Q: The target is an Imm10 family immunity protein from the Telluria group: MNEELVANKVSFEEDDAMAVFAFCADEGQSAKYLMLQYPLQTDEQDRRLGLDGLYIERDDQTFGCYRGVESIRRIADRIEIDLNAEGKRRLKVGRMVIVPVHWGSVIDQGLTRLAELSDGEYNVQFQ

The starting binder is a nanobody: QVQLQESGGGLVQPGGSLRLSCAASGFNVRYKEMYWVRQAPEKGLEWVSTITPVFGDTYYKESVKGRFTVSRDNAKNTLYLQMNSLKPEDAAQYYCATVIEDYPNDPGSYRGQGTQVTVSS

Modelled complex:
Amino acid sequence: MNEELVANKVSFEEDDAMAVFAFCADEGQSAKYLMLQYPLQTDEQDRRLGLDGLYIERDDQTFGCYRGVESIRRIADRIEIDLNAEGKRRLKVGRMVIVPVHWGSVIDQGLTRLAELSDGEYNVQFQ
Amino acid sequence: QVQLQESGGGLVQPGGSLRLSCAASGFNVRYKEMYWVRQAPEKGLEWVSTITPVFGDTYYKESVKGRFTVSRDNAKNTLYLQMNSLKPEDAAQYYCATVIEDYPNDPGSYRGQGTQVTVSS
Repeated sequence: MNEELVANKVSFEEDDAMAVFAFCADEGQSAKYLMLQYPLQTDEQDRRLGLDGLYIERDDQTFGCYRGVESIRRIADRIEIDLNAEGKRRLKVGRMVIVPVHWGSVIDQGLTRLAELSDGEYNVQFQ
Repeated sequence: QVQLQESGGGLVQPGGSLRLSCAASGFNVRYKEMYWVRQAPEKGLEWVSTITPVFGDTYYKESVKGRFTVSRDNAKNTLYLQMNSLKPEDAAQYYCATVIEDYPNDPGSYRGQGTQVTVSS
């Protein structure tokens, strides 16, 4: 099952601790967002607990998952995020489709950074 | 360690105002969906407001719209609830809250000790 987000707000932010790439639609009667977070400083306990990978959250923090993303693909005017089995179970969708209202450099910055940070956990593809 | 500390409650007359604060540590309030919830005597927890991560869009329980404003100060890692035109039915213990993944895909709910709001004539 696919969930589509028409995003009129986009942010990419990074500090010493975390890279955060987020999209939001502020239309409608409830929050609609997708947020990707990659921890940049993890210790051995974090790695043993699986808190050292890409975190994805949509709309509500109960739809969140570490290491739930299989691939992120830029396809023309949209971004497709395919979830693995755990991500599908936690987020209750198989794919997130992000349709940015405006395609700015922030999107390419975020995608490029997530590609750099991946250590084989997920794929970032530019098509 | 995740910690949340609410403050700013007190006794006010109907129509009065209070500003609640929620100091957070162990995470950044900017990157979490944050809530204000409340509990009146002999009642369950009641959702009051939400502020979304990053973009800071706000949502309110219908009975408080126009009277309450949630906001945050990212530099102080602090969440606020400005409460105006207070009514007796707003009297409650107020908590800020969030959900944070602890073990892989095992979310923990967090809230502070709460702060009491009392509205009486």

How does it sit?

A: Structures and binding changes here are computed, not measured, and reflect how a prediction model rates each interface. Numbering is sequential along each chain.

The binder's CDR1 meets target Glu13 through Arg30 and Tyr31. CDR2 lies across the target's strands, while CDR3 reaches target Leu49, Tyr66 and the helix carrying Glu86 and Arg90. This design is the first template, and any that improves on the template replaces it.

Q: Binder Phe55 rests against target Lys9, Val10, Ser11, Ala22, Phe23 and Cys24. What does F55W do?

A: It comes out behind in the prediction. No reliable pose emerges, but the larger ring may be too bulky for this patch.

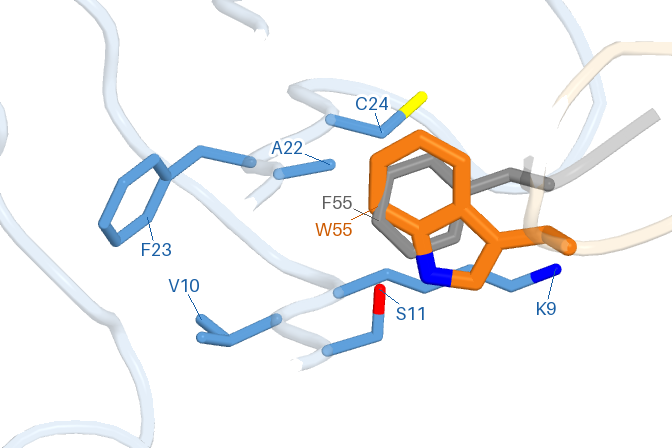
F55W beside target Lys9 to Ser11 and Ala22 to Cys24, with the old side chain gray, the new orange and target residues blue. The close-ups each come from a single predicted structure, whose polar contacts are dashed; the text goes by what most predictions agree on, which may be fewer bonds.

Q: And F55P, on the same patch?

A: Computed binding drops sharply, and the binder's placement is uncertain. Proline probably sacrifices the aromatic packing while constraining the loop's backbone.

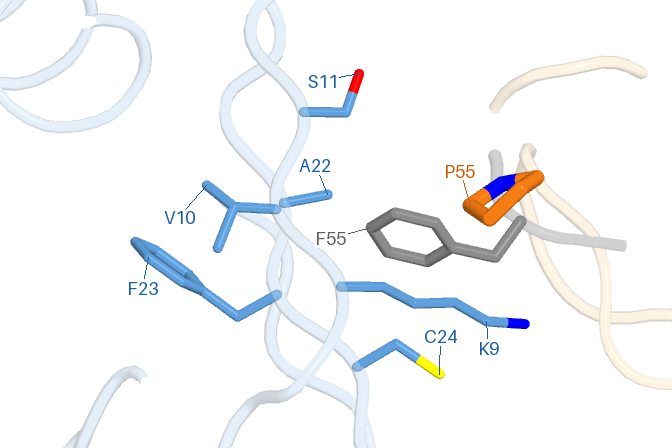
F55P laid onto the template's pose, near target Val10 and Phe23.

Q: What about a small polar residue there, F55T?

A: That falls far behind in the prediction, again without a dependable pose. Threonine likely covers too little of the strand surface.

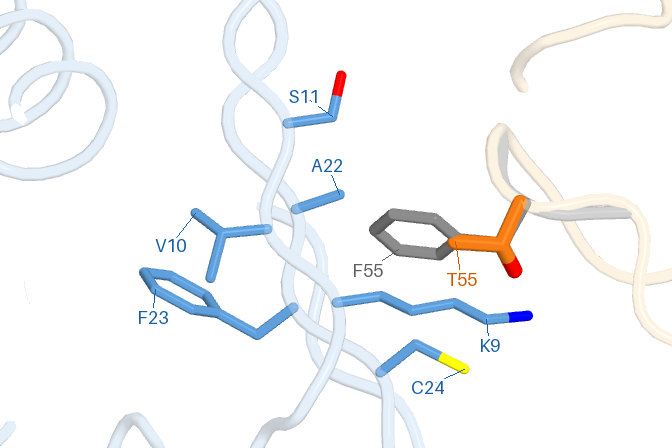
F55T superimposed on the template's pose, near target Ser11 and Ala22.

Q: Binder Pro53 touches target Tyr33 and Met35, and binder Pro104 touches target Leu49 and Gly50. How do P53Y and P104K fare together?

A: The pair is predicted to destabilize the complex. Tyrosine might crowd CDR2, but the geometry is unclear and neither substitution can be blamed alone.

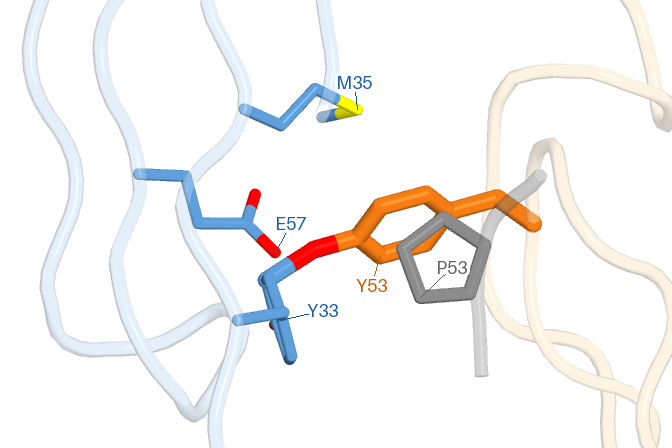
P53Y with target Tyr33, Met35 and Glu57.

Q: Binder Tyr31 hydrogen-bonds to target Glu13, leans on Val20 and bonds to Gln37 through its backbone. What follows from Y31M?

A: Computed binding goes down steeply, leaving no trustworthy structure. Methionine is hydrophobic but lacks the ring and hydroxyl, which plausibly supply packing and hydrogen bonding together.

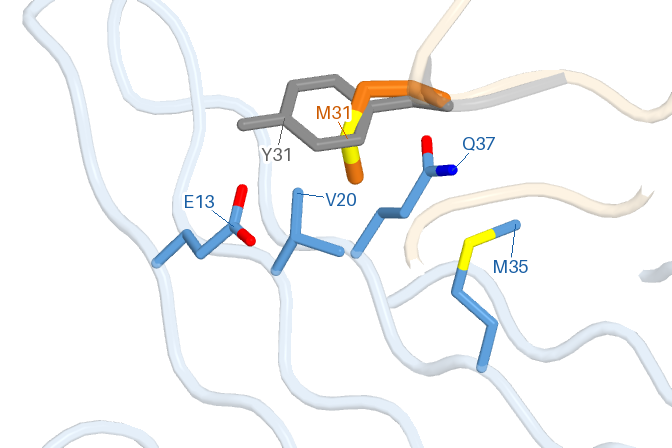
Y31M laid onto the template's pose, with target Glu13, Val20, Met35 and Gln37.

Q: Binder Asn28 only grazes target Asp15, as binder Asp106 does target Arg90. What about N28R with D106E?

A: This design comes out ahead in the prediction and becomes the template. Arg28 forms a salt bridge with target Asp15, while Glu106 finds no lasting partner. The new charge pair is a plausible reason, though neither substitution is assessed separately.

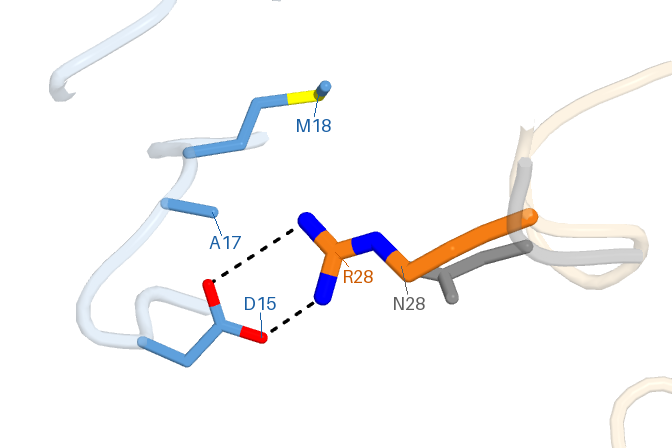
N28R with target Asp15, Ala17 and Met18.

Q: Y31Q with Y103R replaces the binder tyrosines facing target Glu13 and Leu49, respectively. What happens?

A: They are predicted to destabilize the complex greatly, and the new contacts cannot be read reliably. Losing Tyr31 would fit the Y31M result, but Arg103 may contribute too.

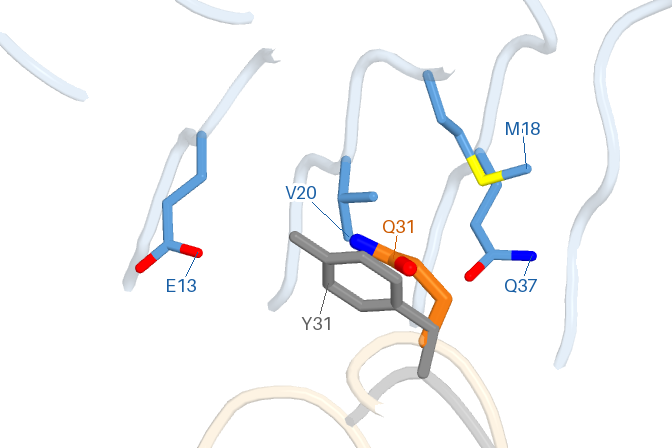
Y31Q with target Glu13, Met18, Val20 and Gln37.

Q: In this template, binder Pro104 lies against target Leu49. What does P104R do alone?

A: Computed binding goes up, and the substitution is kept. Arg104 makes a backbone-to-backbone hydrogen bond with target Leu49 and lies along Gly50, Tyr66 and Arg67. Binder Tyr31 also gains target Met18. Replacing proline frees the backbone and adds reach, which may help CDR3 settle.

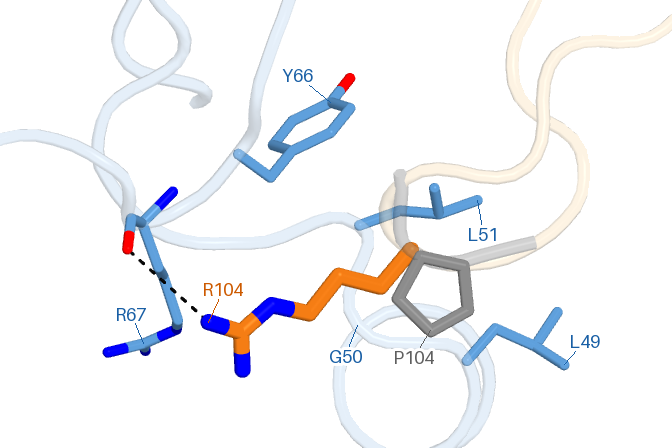
P104R with target Leu49, Gly50, Tyr66 and Arg67.

Q: Binder Val54 sits on target Ala22. How does V54T compare?

A: It lands far behind in the prediction, with no well-defined pose. Threonine has nearly valine's shape, so the likely cost is burying a hydroxyl where a methyl group sat.

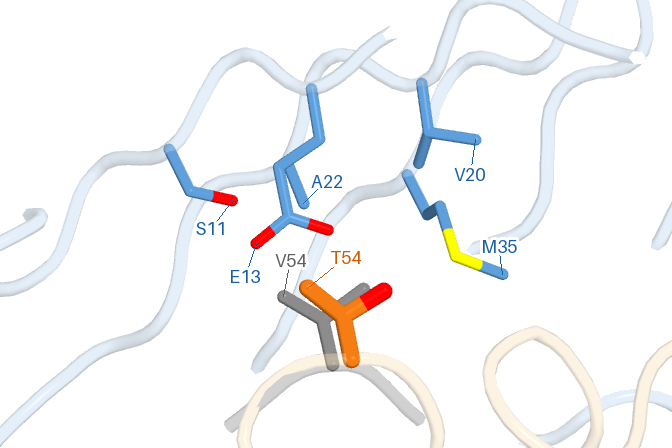
V54T with target Ser11, Val20, Ala22 and Met35.

Q: And P53N, at the binder proline touching target Tyr33 and Met35?

A: Computed binding goes down. Asn53 keeps Met35 but loses Tyr33. Binder Thr52 also leaves target Tyr33, binder Tyr59 leaves target Ser30, and binder Tyr31 loses its backbone bond to target Gln37. Such scattered losses suggest that proline holds CDR2 in a shape that seats the surrounding surface.

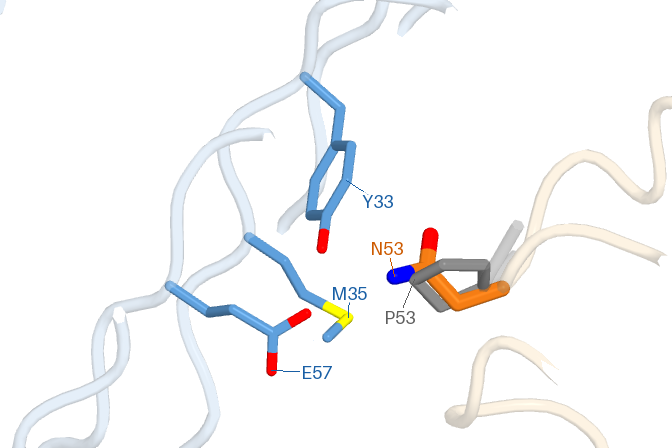
P53N with target Tyr33, Met35 and Glu57.

Q: Binder Glu101 touches target Tyr66 and forms a salt bridge with Arg90. What does E101I bring?

A: It is predicted to stabilize the complex and joins the template. Ile101 nestles against target Tyr55, Gly64 and Tyr66, a largely aromatic surface that apparently prefers an uncharged side chain.

CDR3 contacts shift too: binder Tyr103 gains target Leu51, binder Asn105 packs against target Tyr66, and binder Glu106 forms a salt bridge with target Arg89. Binder Arg104 gives up its bond to target Leu49 and its contact with Gly50.

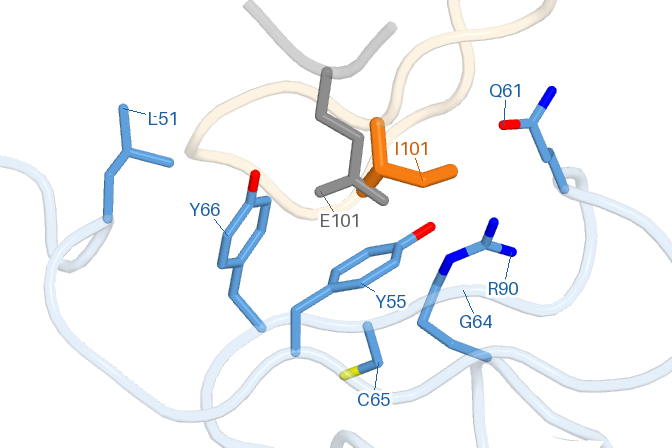
E101I with target Tyr55, Gly64, Tyr66 and Arg90.

Q: Binder Val99 touches target Gln61 and hydrogen-bonds to it through the backbone. What about V99I?

A: Computed binding is essentially unchanged, so the template stays. Ile99 keeps those interactions and reaches target Thr62, to no evident benefit.

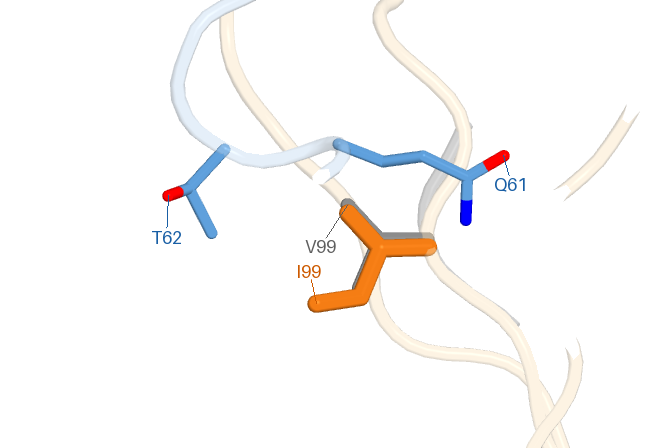
V99I with target Gln61 and Thr62.

Q: Binder Asn105 sits among target Cys65, Tyr66, Glu86 and Arg90. It hydrogen-bonds to Glu86 and the Tyr66 backbone, and its own backbone bonds to Arg90. How does N105F fare?

A: It comes out behind in the prediction. Phe105 makes no persistent contact, binder Ile101 loses target Tyr66, and the bridge to target Arg89 breaks. A new salt bridge from binder Arg104 to target Asp46 does not compensate. The ring probably cannot fit this polar niche or replace its hydrogen bonds.

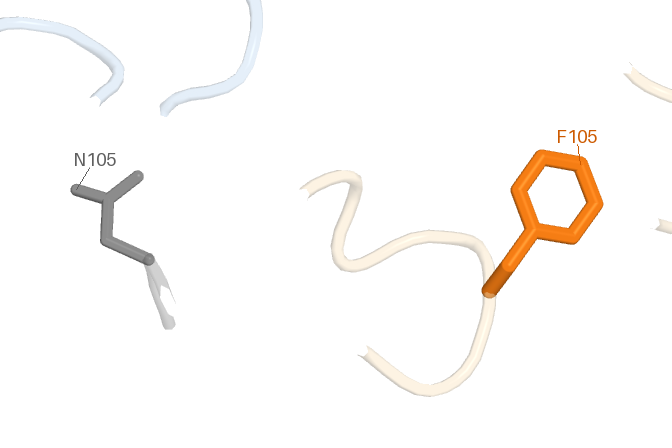
N105F with the old binder laid onto the new pose and no target residue near enough to draw.

Q: What about I101V, trimming the binder side chain on target Tyr55, Gly64 and Tyr66?

A: The prediction is about level, and Ile101 remains. Valine touches the same residues, so the extra carbon seems dispensable.

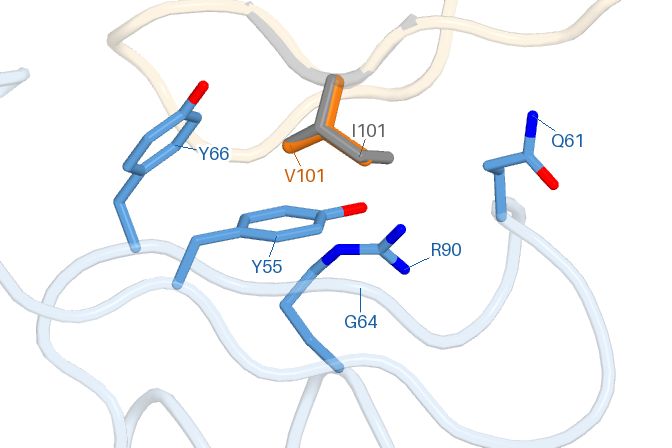
I101V with target Tyr55, Gly64 and Tyr66.

Q: And V99T, at the binder valine beside target Gln61?

A: Predicted stability hardly moves, and the template keeps valine. Thr99 preserves the packing and the backbone bond, which needs no particular side chain and may explain the tolerance here.

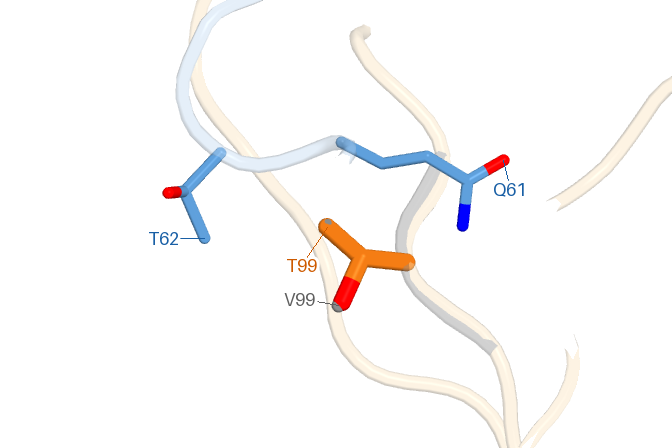
V99T with target Gln61 and Thr62.

Q: F55Y adds a hydroxyl to the binder ring lying on the target's strands. What results?

A: Computed binding falls. Binder Tyr55 hydrogen-bonds to the backbone of target Val10 and Ser11 but loses Ala22 and Phe23, while binder Lys32 gains a bond to target Gln61. Phenylalanine's close nonpolar fit appears to be worth more than the added bonds.

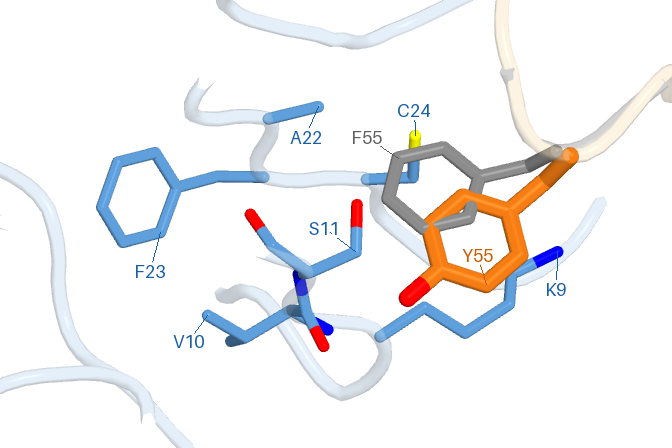
F55Y with target Val10, Ser11, Ala22 and Phe23.

Q: What does N105E do to the binder asparagine bonded to target Glu86 and Tyr66?

A: It is predicted to destabilize the complex. Glu105 retains the backbone bond to target Arg90 but puts negative charge beside Glu86. Binder Ile101 loses target Tyr55 and Tyr66, and the bridge to target Arg89 disappears. Repulsion probably compounds the loss of asparagine's hydrogen bonds.

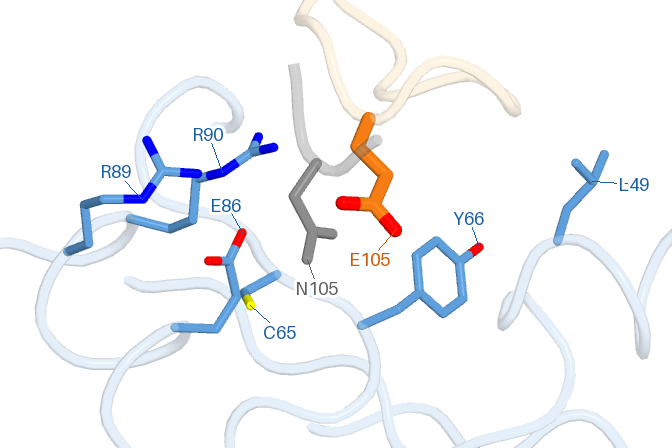
N105E with target Tyr66, Glu86, Arg89 and Arg90.

Q: And I101T, where the binder meets target Tyr55, Gly64 and Tyr66?

A: It roughly ties in the prediction, leaving the template unchanged. Thr101 keeps both tyrosines but not Gly64, and binder Pro107 picks up target Arg90. An uncharged, branched side chain seems sufficient.

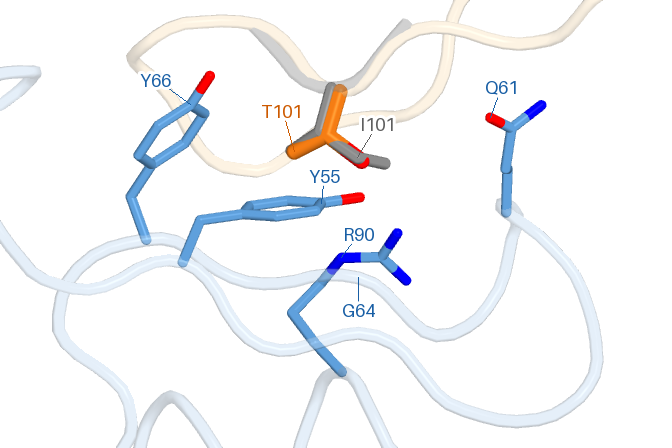
I101T with target Tyr55, Gly64, Tyr66 and Arg90.

Q: Which design leads overall?

A: The one carrying N28R, E101I, P104R and D106E, which has a confidently modelled interface and comes out far ahead of the start in the prediction: QVQLQESGGGLVQPGGSLRLSCAASGFRVRYKEMYWVRQAPEKGLEWVSTITPVFGDTYYKESVKGRFTVSRDNAKNTLYLQMNSLKPEDAAQYYCATVIIDYRNEPGSYRGQGTQVTVSS

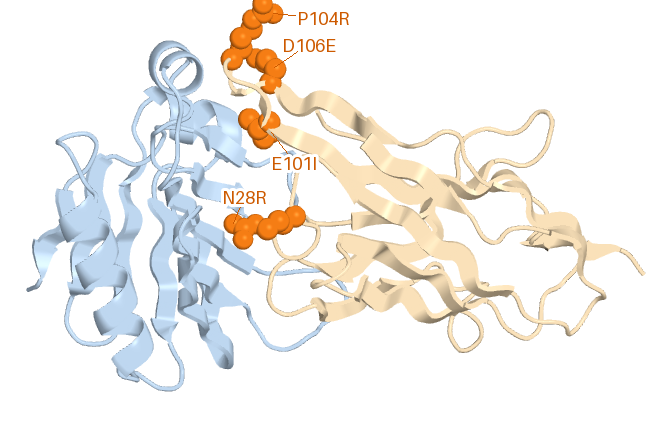
The whole final complex, target pale blue and binder pale orange, with side chains that differ from the start as orange spheres.

Q: What does this target want from a binder?

A: On the target's strands, the predictions favor a precise fit: binder Phe55 for its plain aromatic ring, Val54 for nonpolar packing, Pro53 probably for loop shape, and Tyr31 for packing and hydrogen bonding. Near target Glu86, they favor the small neutral amide of binder Asn105.

Binder position 101 suits isoleucine, valine or threonine, as does position 99. Arginine is preferred to proline at 104, although the final contacts do not explain why. The leading design also pairs binder Arg28, Arg30, Asp57 and Glu106 with target Asp15, Glu13, Lys9 and Arg89, respectively.

The predictions argue against hydroxyls at binder positions 54 and 55, enlarging or removing the ring at 55, replacing Tyr31 or Pro53, glutamate at 101 or 105, and a bulky ring at 105.